# Editing a nanobody against a BolA family protein

The starting design was a 117-residue nanobody directed at a bacterial BolA family transcriptional regulator.

Target sequence: MTTPDEIRRYLETALPGAEIAVEDTTGAGDHFEVRVSAAAFAGKTLVEQHQVVYRALGKLMPQIHALSLRTEAP

Starting binder sequence: QLQLVESGGGLVQAGGSLRLSCTASGSVVFMGWFRQGPGKEREFVAYIIWSDGSTYYADSVKGRFTISRDNAKNTLYLQMNSLKSEDTAVYYCAAVSERGEWYEFVWGKGTRVTVSS

The two are predicted to dock like this:
């Protein structure tokens, strides 16, 4: 179980300057919708972009049962 | 909600082999395997892009593990050969599905693999 603020902090640390939106969709701290716009995604495939996000979340990933993710380059 | 059911874990001697399976309840964009060893963070193992079958592997498993799929059964496989003690972990199936503008990533519950010397 985690929080939108914790997820945002992990993502901001790994992706300085990224535009990040995080929502707890169930209120239970285990289902999240995350939108990330980051220059680091330019030239990467969808899978590569998502792997960047999963790595940035690190220790939080086991606490997230479902992650709805949208990634884009500015 | 996409659901994933893993199977195939167990106890095996070093040098041995196991095959893991994971069945998805719906359409997927890609599926893969992650693993978490004792006291370690969950790490990427391999994934396959569902539409064209393209595969990707972590360096630690290249040449020893083979990821594959059966489209008709909506099932992902991981053939693990030449197993080492460091491959001991809970192996998690993961899948991504498309729902409207979103890509939903979901974990399975995991299947335990123990490699003994």
């Amino acid at each position: 179980m985690t929080t939108p603020d914790e997820i945002r902090r992990y993502l901001e640390t790994a992706l300085p300057g990224a535009e990040i939106a995080v929502e707890d969709t169930t209120g239970a701290g285990d289902h999240f919708e995350v939108r990330v716009s980051a220059a680091a995604f330019a030239g990467k495939t969808l899978v590569e972009q998502h792997q960047v996000v999963y790595r940035a979340l690190g220790k939080l990933m086991p606490q997230i049962h479902a992650l709805s993710l949208r990634t884009e380059a500015p | 909600q996409l659901q994933l059911v893993e199977s195939g874990g167990g106890l095996v001697q070093a040098g041995g082999s196991l095959r893991l399976s994971c069945t998805a309840s719906g359409s997927v964009v890609f599926m893969g395997w992650f693993r978490q060893g004792p006291g370690k963070e969950r790490e990427f193992v391999a994934y396959i892009i569902w539409s064209d079958g393209s595969t990707y592997y972590a360096d630690s498993v290249k040449g020893r593990f083979t990821i594959s799929r059966d489209n008709a059964k909506n099932t992902l496989y991981l053939q693990m050969n030449s197993l080492k003690s460091e491959d001991t972990a809970v192996y998690y199936c993961a899948a991504v599905s498309e729902r409207g503008e979103w890509y939903e990533f979901v974990w399975g519950k995991g299947t335990r693999v123990t490699v003994s010397s």

Residues are numbered sequentially along each chain, without an antibody numbering scheme. All structures and binding changes were computed rather than measured.

The binder laid its third hypervariable loop along a target strand, with backbone hydrogen bonds from Tyr103 to target Leu69 and from Phe105 to target Leu67. In the same loop, Trp102 covered the target's sheet, Glu101 formed a salt bridge with target Arg70, and Trp107 rested on target Met61. Binder Phe30, Tyr47 and Ile49 gathered around Val47 on a target helix, while binder Glu41 and Arg42 met target Lys59 and Pro62. Each round was compared with the baseline, the best design up to that point.

## Round 1: Y47F

With Y47F, the binder was predicted to bind the target more tightly. Binder Tyr47 had lain against Val47 and Gln51 of the target helix, and phenylalanine kept only the Gln51 contact. Removing the hydroxyl may have spared the cost of partly burying a polar group, but the contacts did not explain the gain. Y47F entered the baseline.

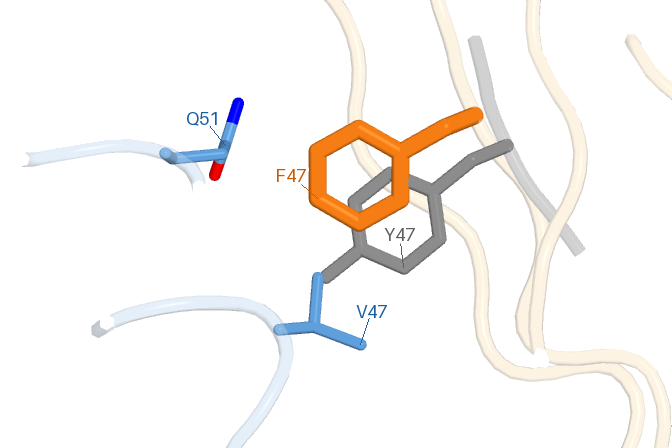
Y47F beside target Val47 and Gln51, with the old side chain in gray, the new one in orange and target residues in blue. In every panel, a dashed line is a polar contact in that particular model; the description keeps to bonds found in a majority of the models.

## Round 2: Y103H

When Y103H was made, predicted binding fell sharply. Besides its backbone bond to target Leu69, binder Tyr103 had pressed against target Leu46 and His50, spanning strand and helix. The variant could not be placed reliably, perhaps because histidine's smaller, more polar ring filled that space poorly. The baseline stood.

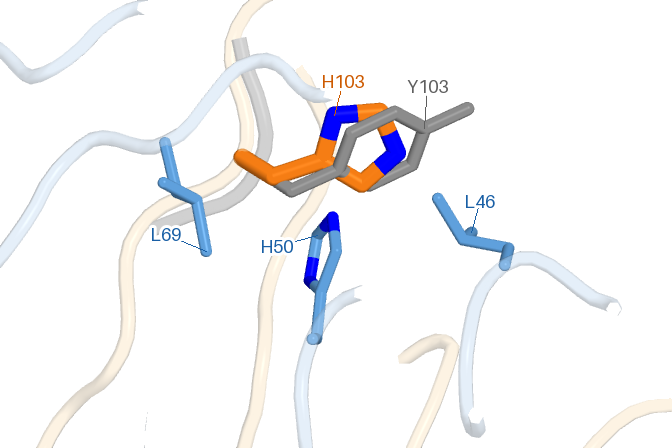
Y103H laid onto the earlier pose, with target Leu46, His50 and Leu69.

## Round 3: Y103N

Computed affinity following Y103N turned out far lower, and the edit was dropped. No dependable binding arrangement emerged. Asparagine's short, polar amide probably could not replace the broad surface that tyrosine had offered target Leu46 and His50.

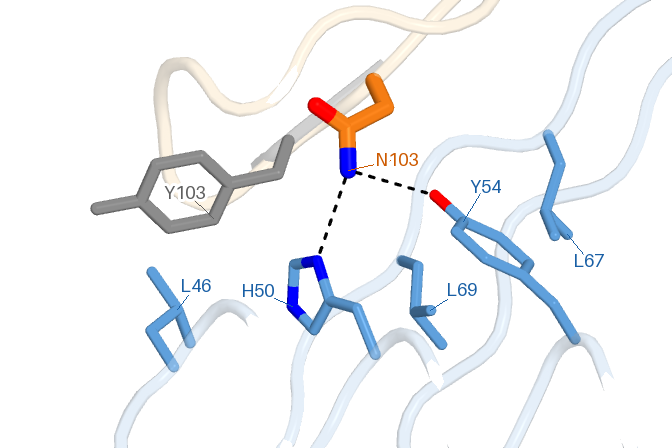
Y103N among target Leu46, His50, Tyr54, Leu67 and Leu69.

## Round 4: W102R

With W102R, the modelled binder held the target much less tightly. Binder Trp102 had covered target Glu33, Arg35, Ser68, Leu69 and Arg70, whereas the variant's placement was uncertain. Arginine gave up the wide indole ring and may have brought an unwelcome positive charge near the target's arginines. Tryptophan stayed.

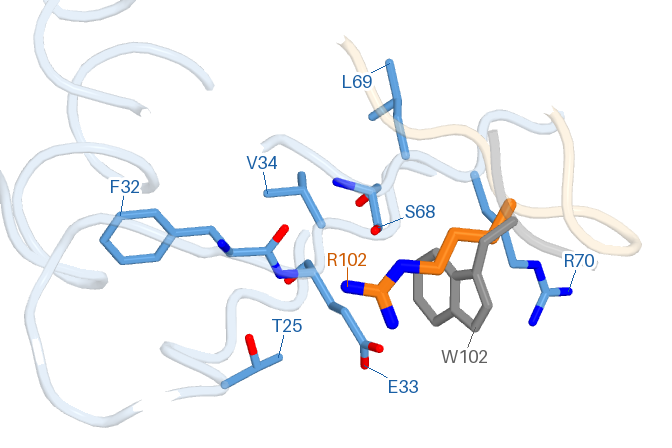
W102R superimposed on the earlier pose, with target residues including Glu33, Ser68, Leu69 and Arg70.

## Round 5: Y103R

Making Y103R sent predicted binding steeply down and left the binder without a well-defined position. Arginine had ample length, but a flexible, charged chain was probably a poor substitute for a rigid ring beside the target's hydrophobic Leu46. The edit was discarded.

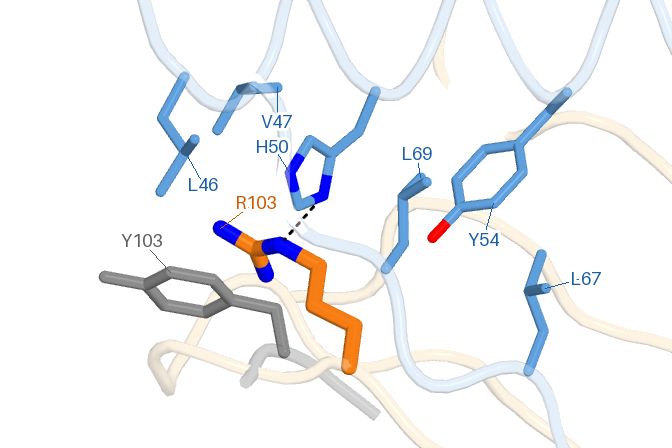
Y103R with target Leu46, Val47, His50, Tyr54, Leu67 and Leu69.

## Round 6: F30G

Predicted affinity after F30G came out much lower, so the baseline was retained. Binder Phe30, in the first hypervariable loop, had leaned on target Val47, and the glycine variant had no trustworthy fit. Removing the side chain presumably uncovered that hydrophobic spot, and glycine may also have loosened the loop.

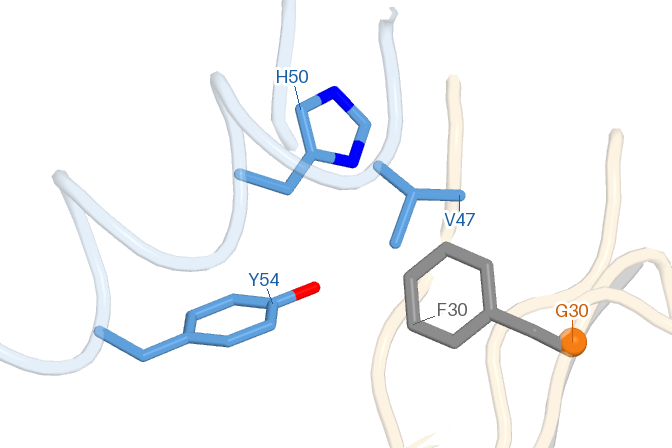
F30G near target Val47, His50 and Tyr54.

## Round 7: E101D

With E101D, the binder was expected to bind about as tightly as before. The shorter aspartate lost the salt bridge to target Arg70 and only grazed that residue. Elsewhere, binder Phe44 and Tyr56 gained contacts with target Gln51 and Glu48, respectively. Either these compensated or the bridge had contributed little, as is common for ion pairs exposed to water. The baseline kept Glu101.

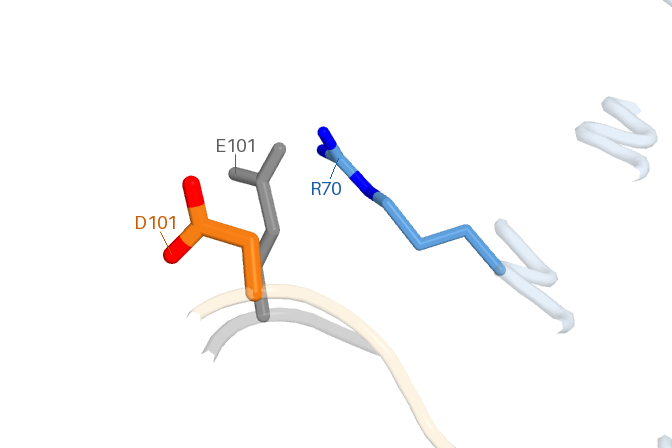
E101D beside target Arg70.

## Round 8: Y56L

When Y56L was introduced, computed binding stayed roughly level. Binder Tyr56 had only brushed target Glu48, and leucine made similarly faint contact with target Gln51, which binder Phe44 also now met. Position 56 seemed too peripheral for this exchange to matter, and the edit was not carried forward.

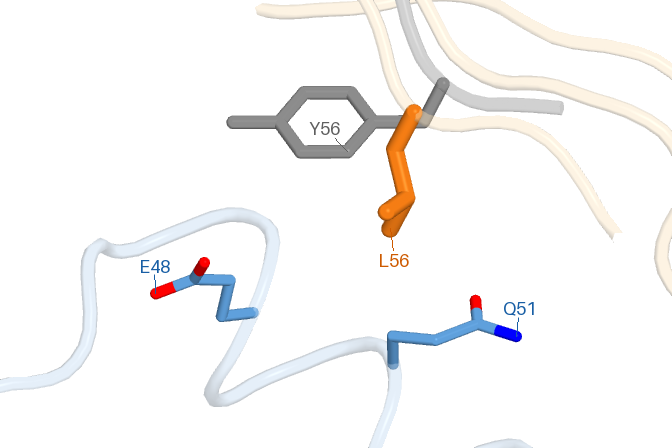
Y56L near target Glu48 and Gln51.

## Round 9: E104F

Modelled affinity following E104F turned out lower. Binder Glu104 had touched target Ser68, but phenylalanine lay against target His65 and Ala66, and the binder shifted. Its Phe30 and Ile49 reached target Gln51, and its Trp102 reached target His31. However, Trp102 left target Glu33 and Leu69, and binder Glu101 left target Arg70. The new contacts apparently did not repay the disturbed fit on the sheet, and the edit was dropped.

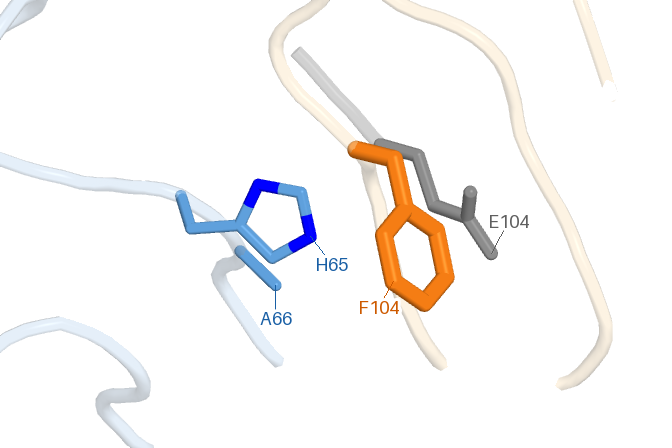
E104F with target His65 and Ala66, showing the old binder laid onto the new pose.

## Round 10: V29Y

With V29Y, the binder was predicted to bind less tightly. Binder Val29 had scarcely reached target Leu46, and the tyrosine variant could not be positioned with confidence. Its bulk may have disturbed the loop carrying binder Phe30, though no contacts were available to confirm this. Valine was retained.

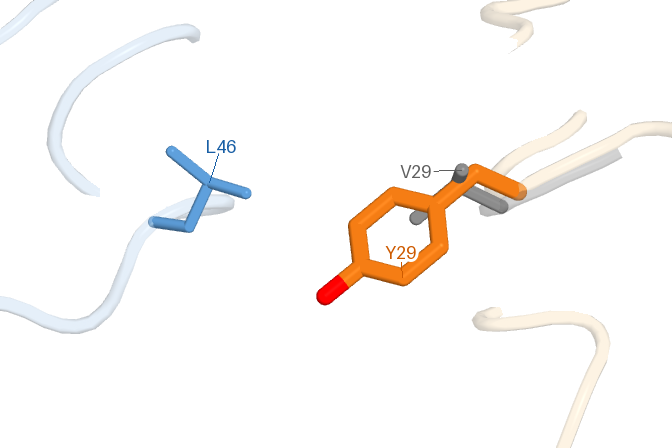
V29Y beside target Leu46.

## Round 11: Y103V

When Y103V was made, expected binding dropped greatly, and no reliable complex emerged. Valine is hydrophobic but short and branched, so it probably lacked tyrosine's reach toward target Leu46 and His50. Nonpolar character alone seemed insufficient here, and the baseline stood.

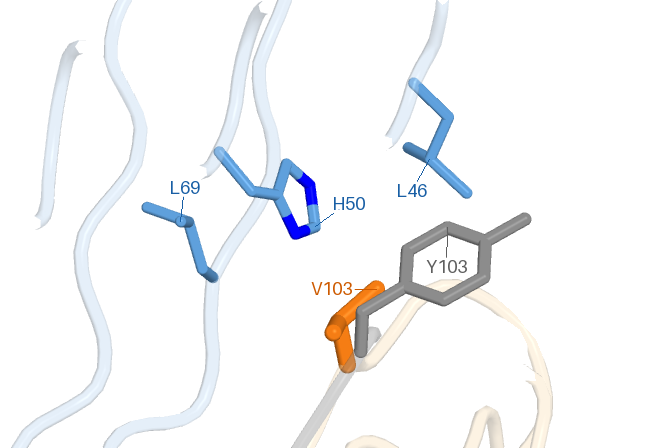
Y103V laid onto the earlier pose, with target Leu46, His50 and Leu69.

## Round 12: Y103A

Computed affinity after Y103A was lower, and the edit was rejected. A methyl group replaced the ring that had met the target helix, and the binder's placement became uncertain. The loss was milder than with histidine, asparagine, arginine or valine, so side-chain size alone could not explain the results.

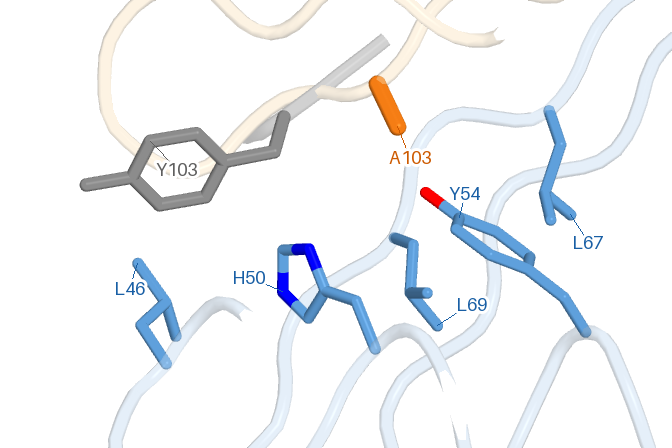
Y103A among target Leu46, His50, Tyr54, Leu67 and Leu69.

## Round 13: W102Q

With W102Q, the modelled binder bound far less tightly and had no convincing position on the target. Glutamine is neutral, so charge repulsion could not account for both this result and that of W102R. The likelier shared cause was loss of the flat indole across the target's strands. Trp102 remained in the baseline.

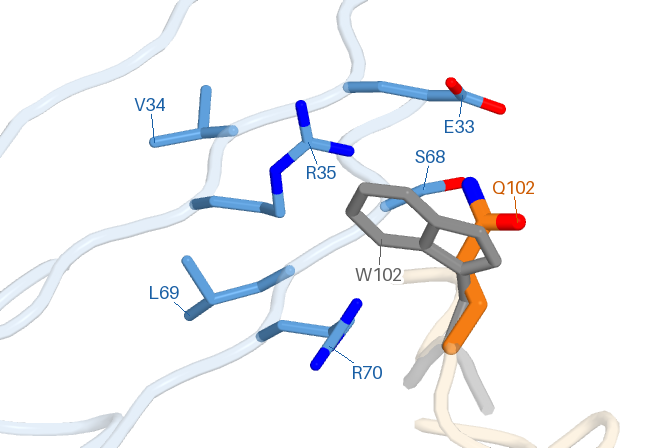
W102Q superimposed on the earlier pose, with target Glu33, Val34, Arg35, Ser68, Leu69 and Arg70.

## Round 14: Y103Q

Making Y103Q lowered predicted binding. Glutamine gave up tyrosine's contacts with target Leu46 and His50, hydrogen-bonded to target Tyr54 and lay against target Leu67, which replaced Leu69 as its backbone partner. As the binder shifted, its Tyr56 bonded to target Gln51 and its Trp102 traded target Glu33 for Ala66. Binder Phe30 and Glu101 lost target Val47 and Arg70, respectively. This suggested that the tyrosine ring helped hold the loop in register, and the baseline kept it.

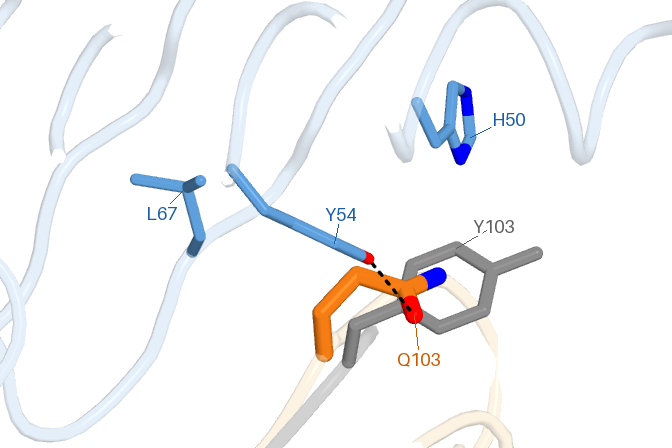
Y103Q with target His50, Tyr54 and Leu67, showing the old binder laid onto the new pose.

## Round 15: F105R

Predicted affinity following F105R turned out lower. Binder Phe105 had nestled against target Tyr54 and Met61 while its backbone paired with target Leu67. The variant sat differently, with arginine lying against target His65 and hydrogen-bonding to the target backbone at Pro62 and His65. The aromatic and methionine surface probably suited a nonpolar ring better than a charge. The edit was set aside.

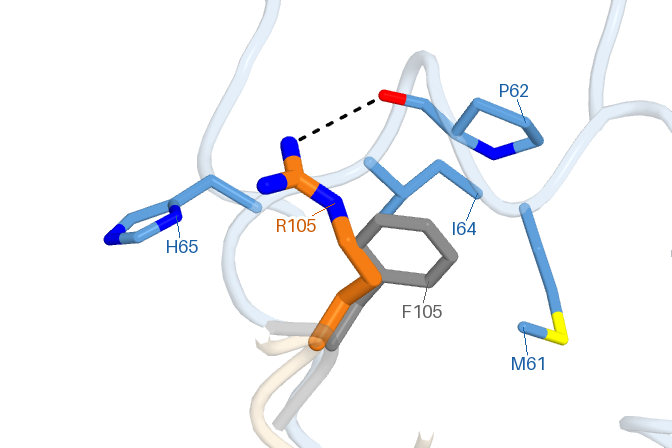
F105R with target Met61, Pro62, Ile64 and His65, showing the old binder superimposed on the new pose.

## Round 16: F30Y

With F30Y, the binder was expected to bind more tightly. Tyrosine preserved phenylalanine's contact with target Val47, added contact with target His50, and hydrogen-bonded to both His50 and Tyr54 on that helix. The added hydroxyl apparently found polar partners without sacrificing hydrophobic contact. F30Y joined Y47F in the baseline.

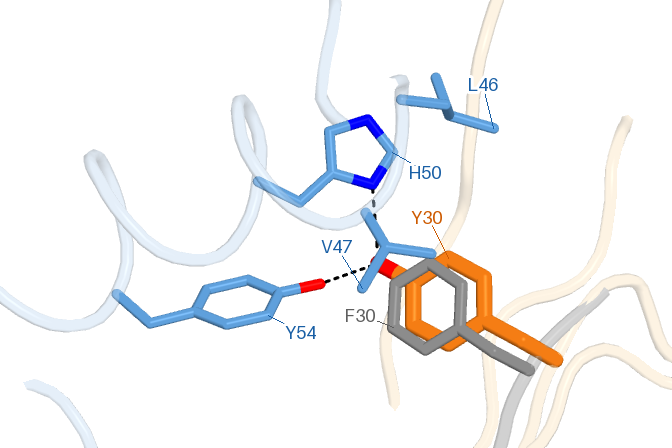
F30Y facing target Leu46, Val47, His50 and Tyr54.

## Round 17: Y30R

When Y30R was made, predicted binding went up. Arginine retained the contact with target Val47 and the hydrogen bond to target His50, but lost the close packing against His50 and the bond to target Tyr54. Binder Phe47 also left target Gln51. In exchange, binder Glu104 met target Ala66, and binder Trp107 gained a backbone hydrogen bond with target His65.

Like tyrosine, arginine has a nonpolar stem and a hydrogen-bonding tip. Its own contacts did not explain the improvement, which may have come from better seating of the third loop. Y30R entered the baseline.

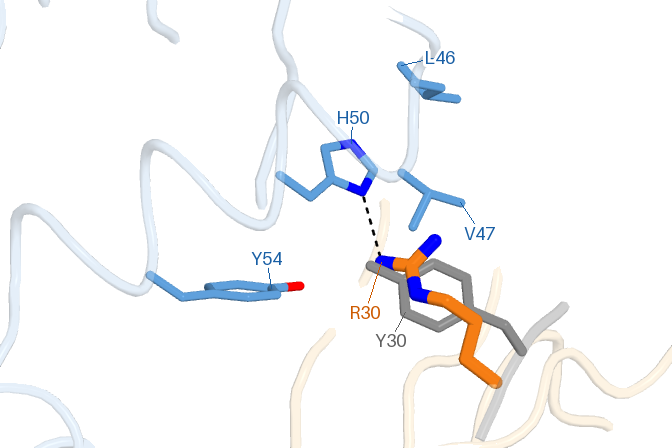
Y30R facing target Leu46, Val47, His50 and Tyr54.

## The final design and what the target favors

The best design came from round 17 and differed from the start by F30R and Y47F. Its predicted binding was far better than the starting design's, and its interface was modelled with confidence. In that complex, binder Phe47 rested on target Val47, binder Glu41 formed a salt bridge with target Lys59, and binder Gln1 hydrogen-bonded to target His31 and His65.

Final binder sequence: QLQLVESGGGLVQAGGSLRLSCTASGSVVRMGWFRQGPGKEREFVAFIIWSDGSTYYADSVKGRFTISRDNAKNTLYLQMNSLKSEDTAVYYCAAVSERGEWYEFVWGKGTRVTVSS

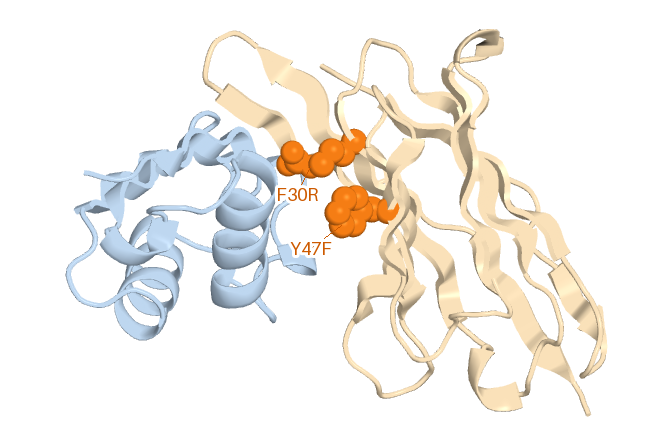
The final complex, with the target in pale blue, the binder in pale orange and the changed side chains, Arg30 and Phe47, as orange spheres.

The predictions favored a binder loop that paired its backbone with target His65, Leu67 and Leu69 and carried large aromatic side chains. These were Trp102 across the target's sheet, Tyr103 against target Leu46 and His50, and Phe105 against target Tyr54 and Met61. Binder Trp107 extended that surface but was never edited. Facing the target helix, the predictions preferred phenylalanine to tyrosine at binder position 47. At binder position 30, they favored a side chain able to cover target Val47 and hydrogen-bond to target His50, with arginine ahead of tyrosine.

E101D and Y56L made little predicted difference. The computed results argued against replacing the aromatics at binder positions 102, 103 and 105 with smaller, polar or charged residues, removing the side chain at position 30, or adding bulky rings at positions 29 and 104.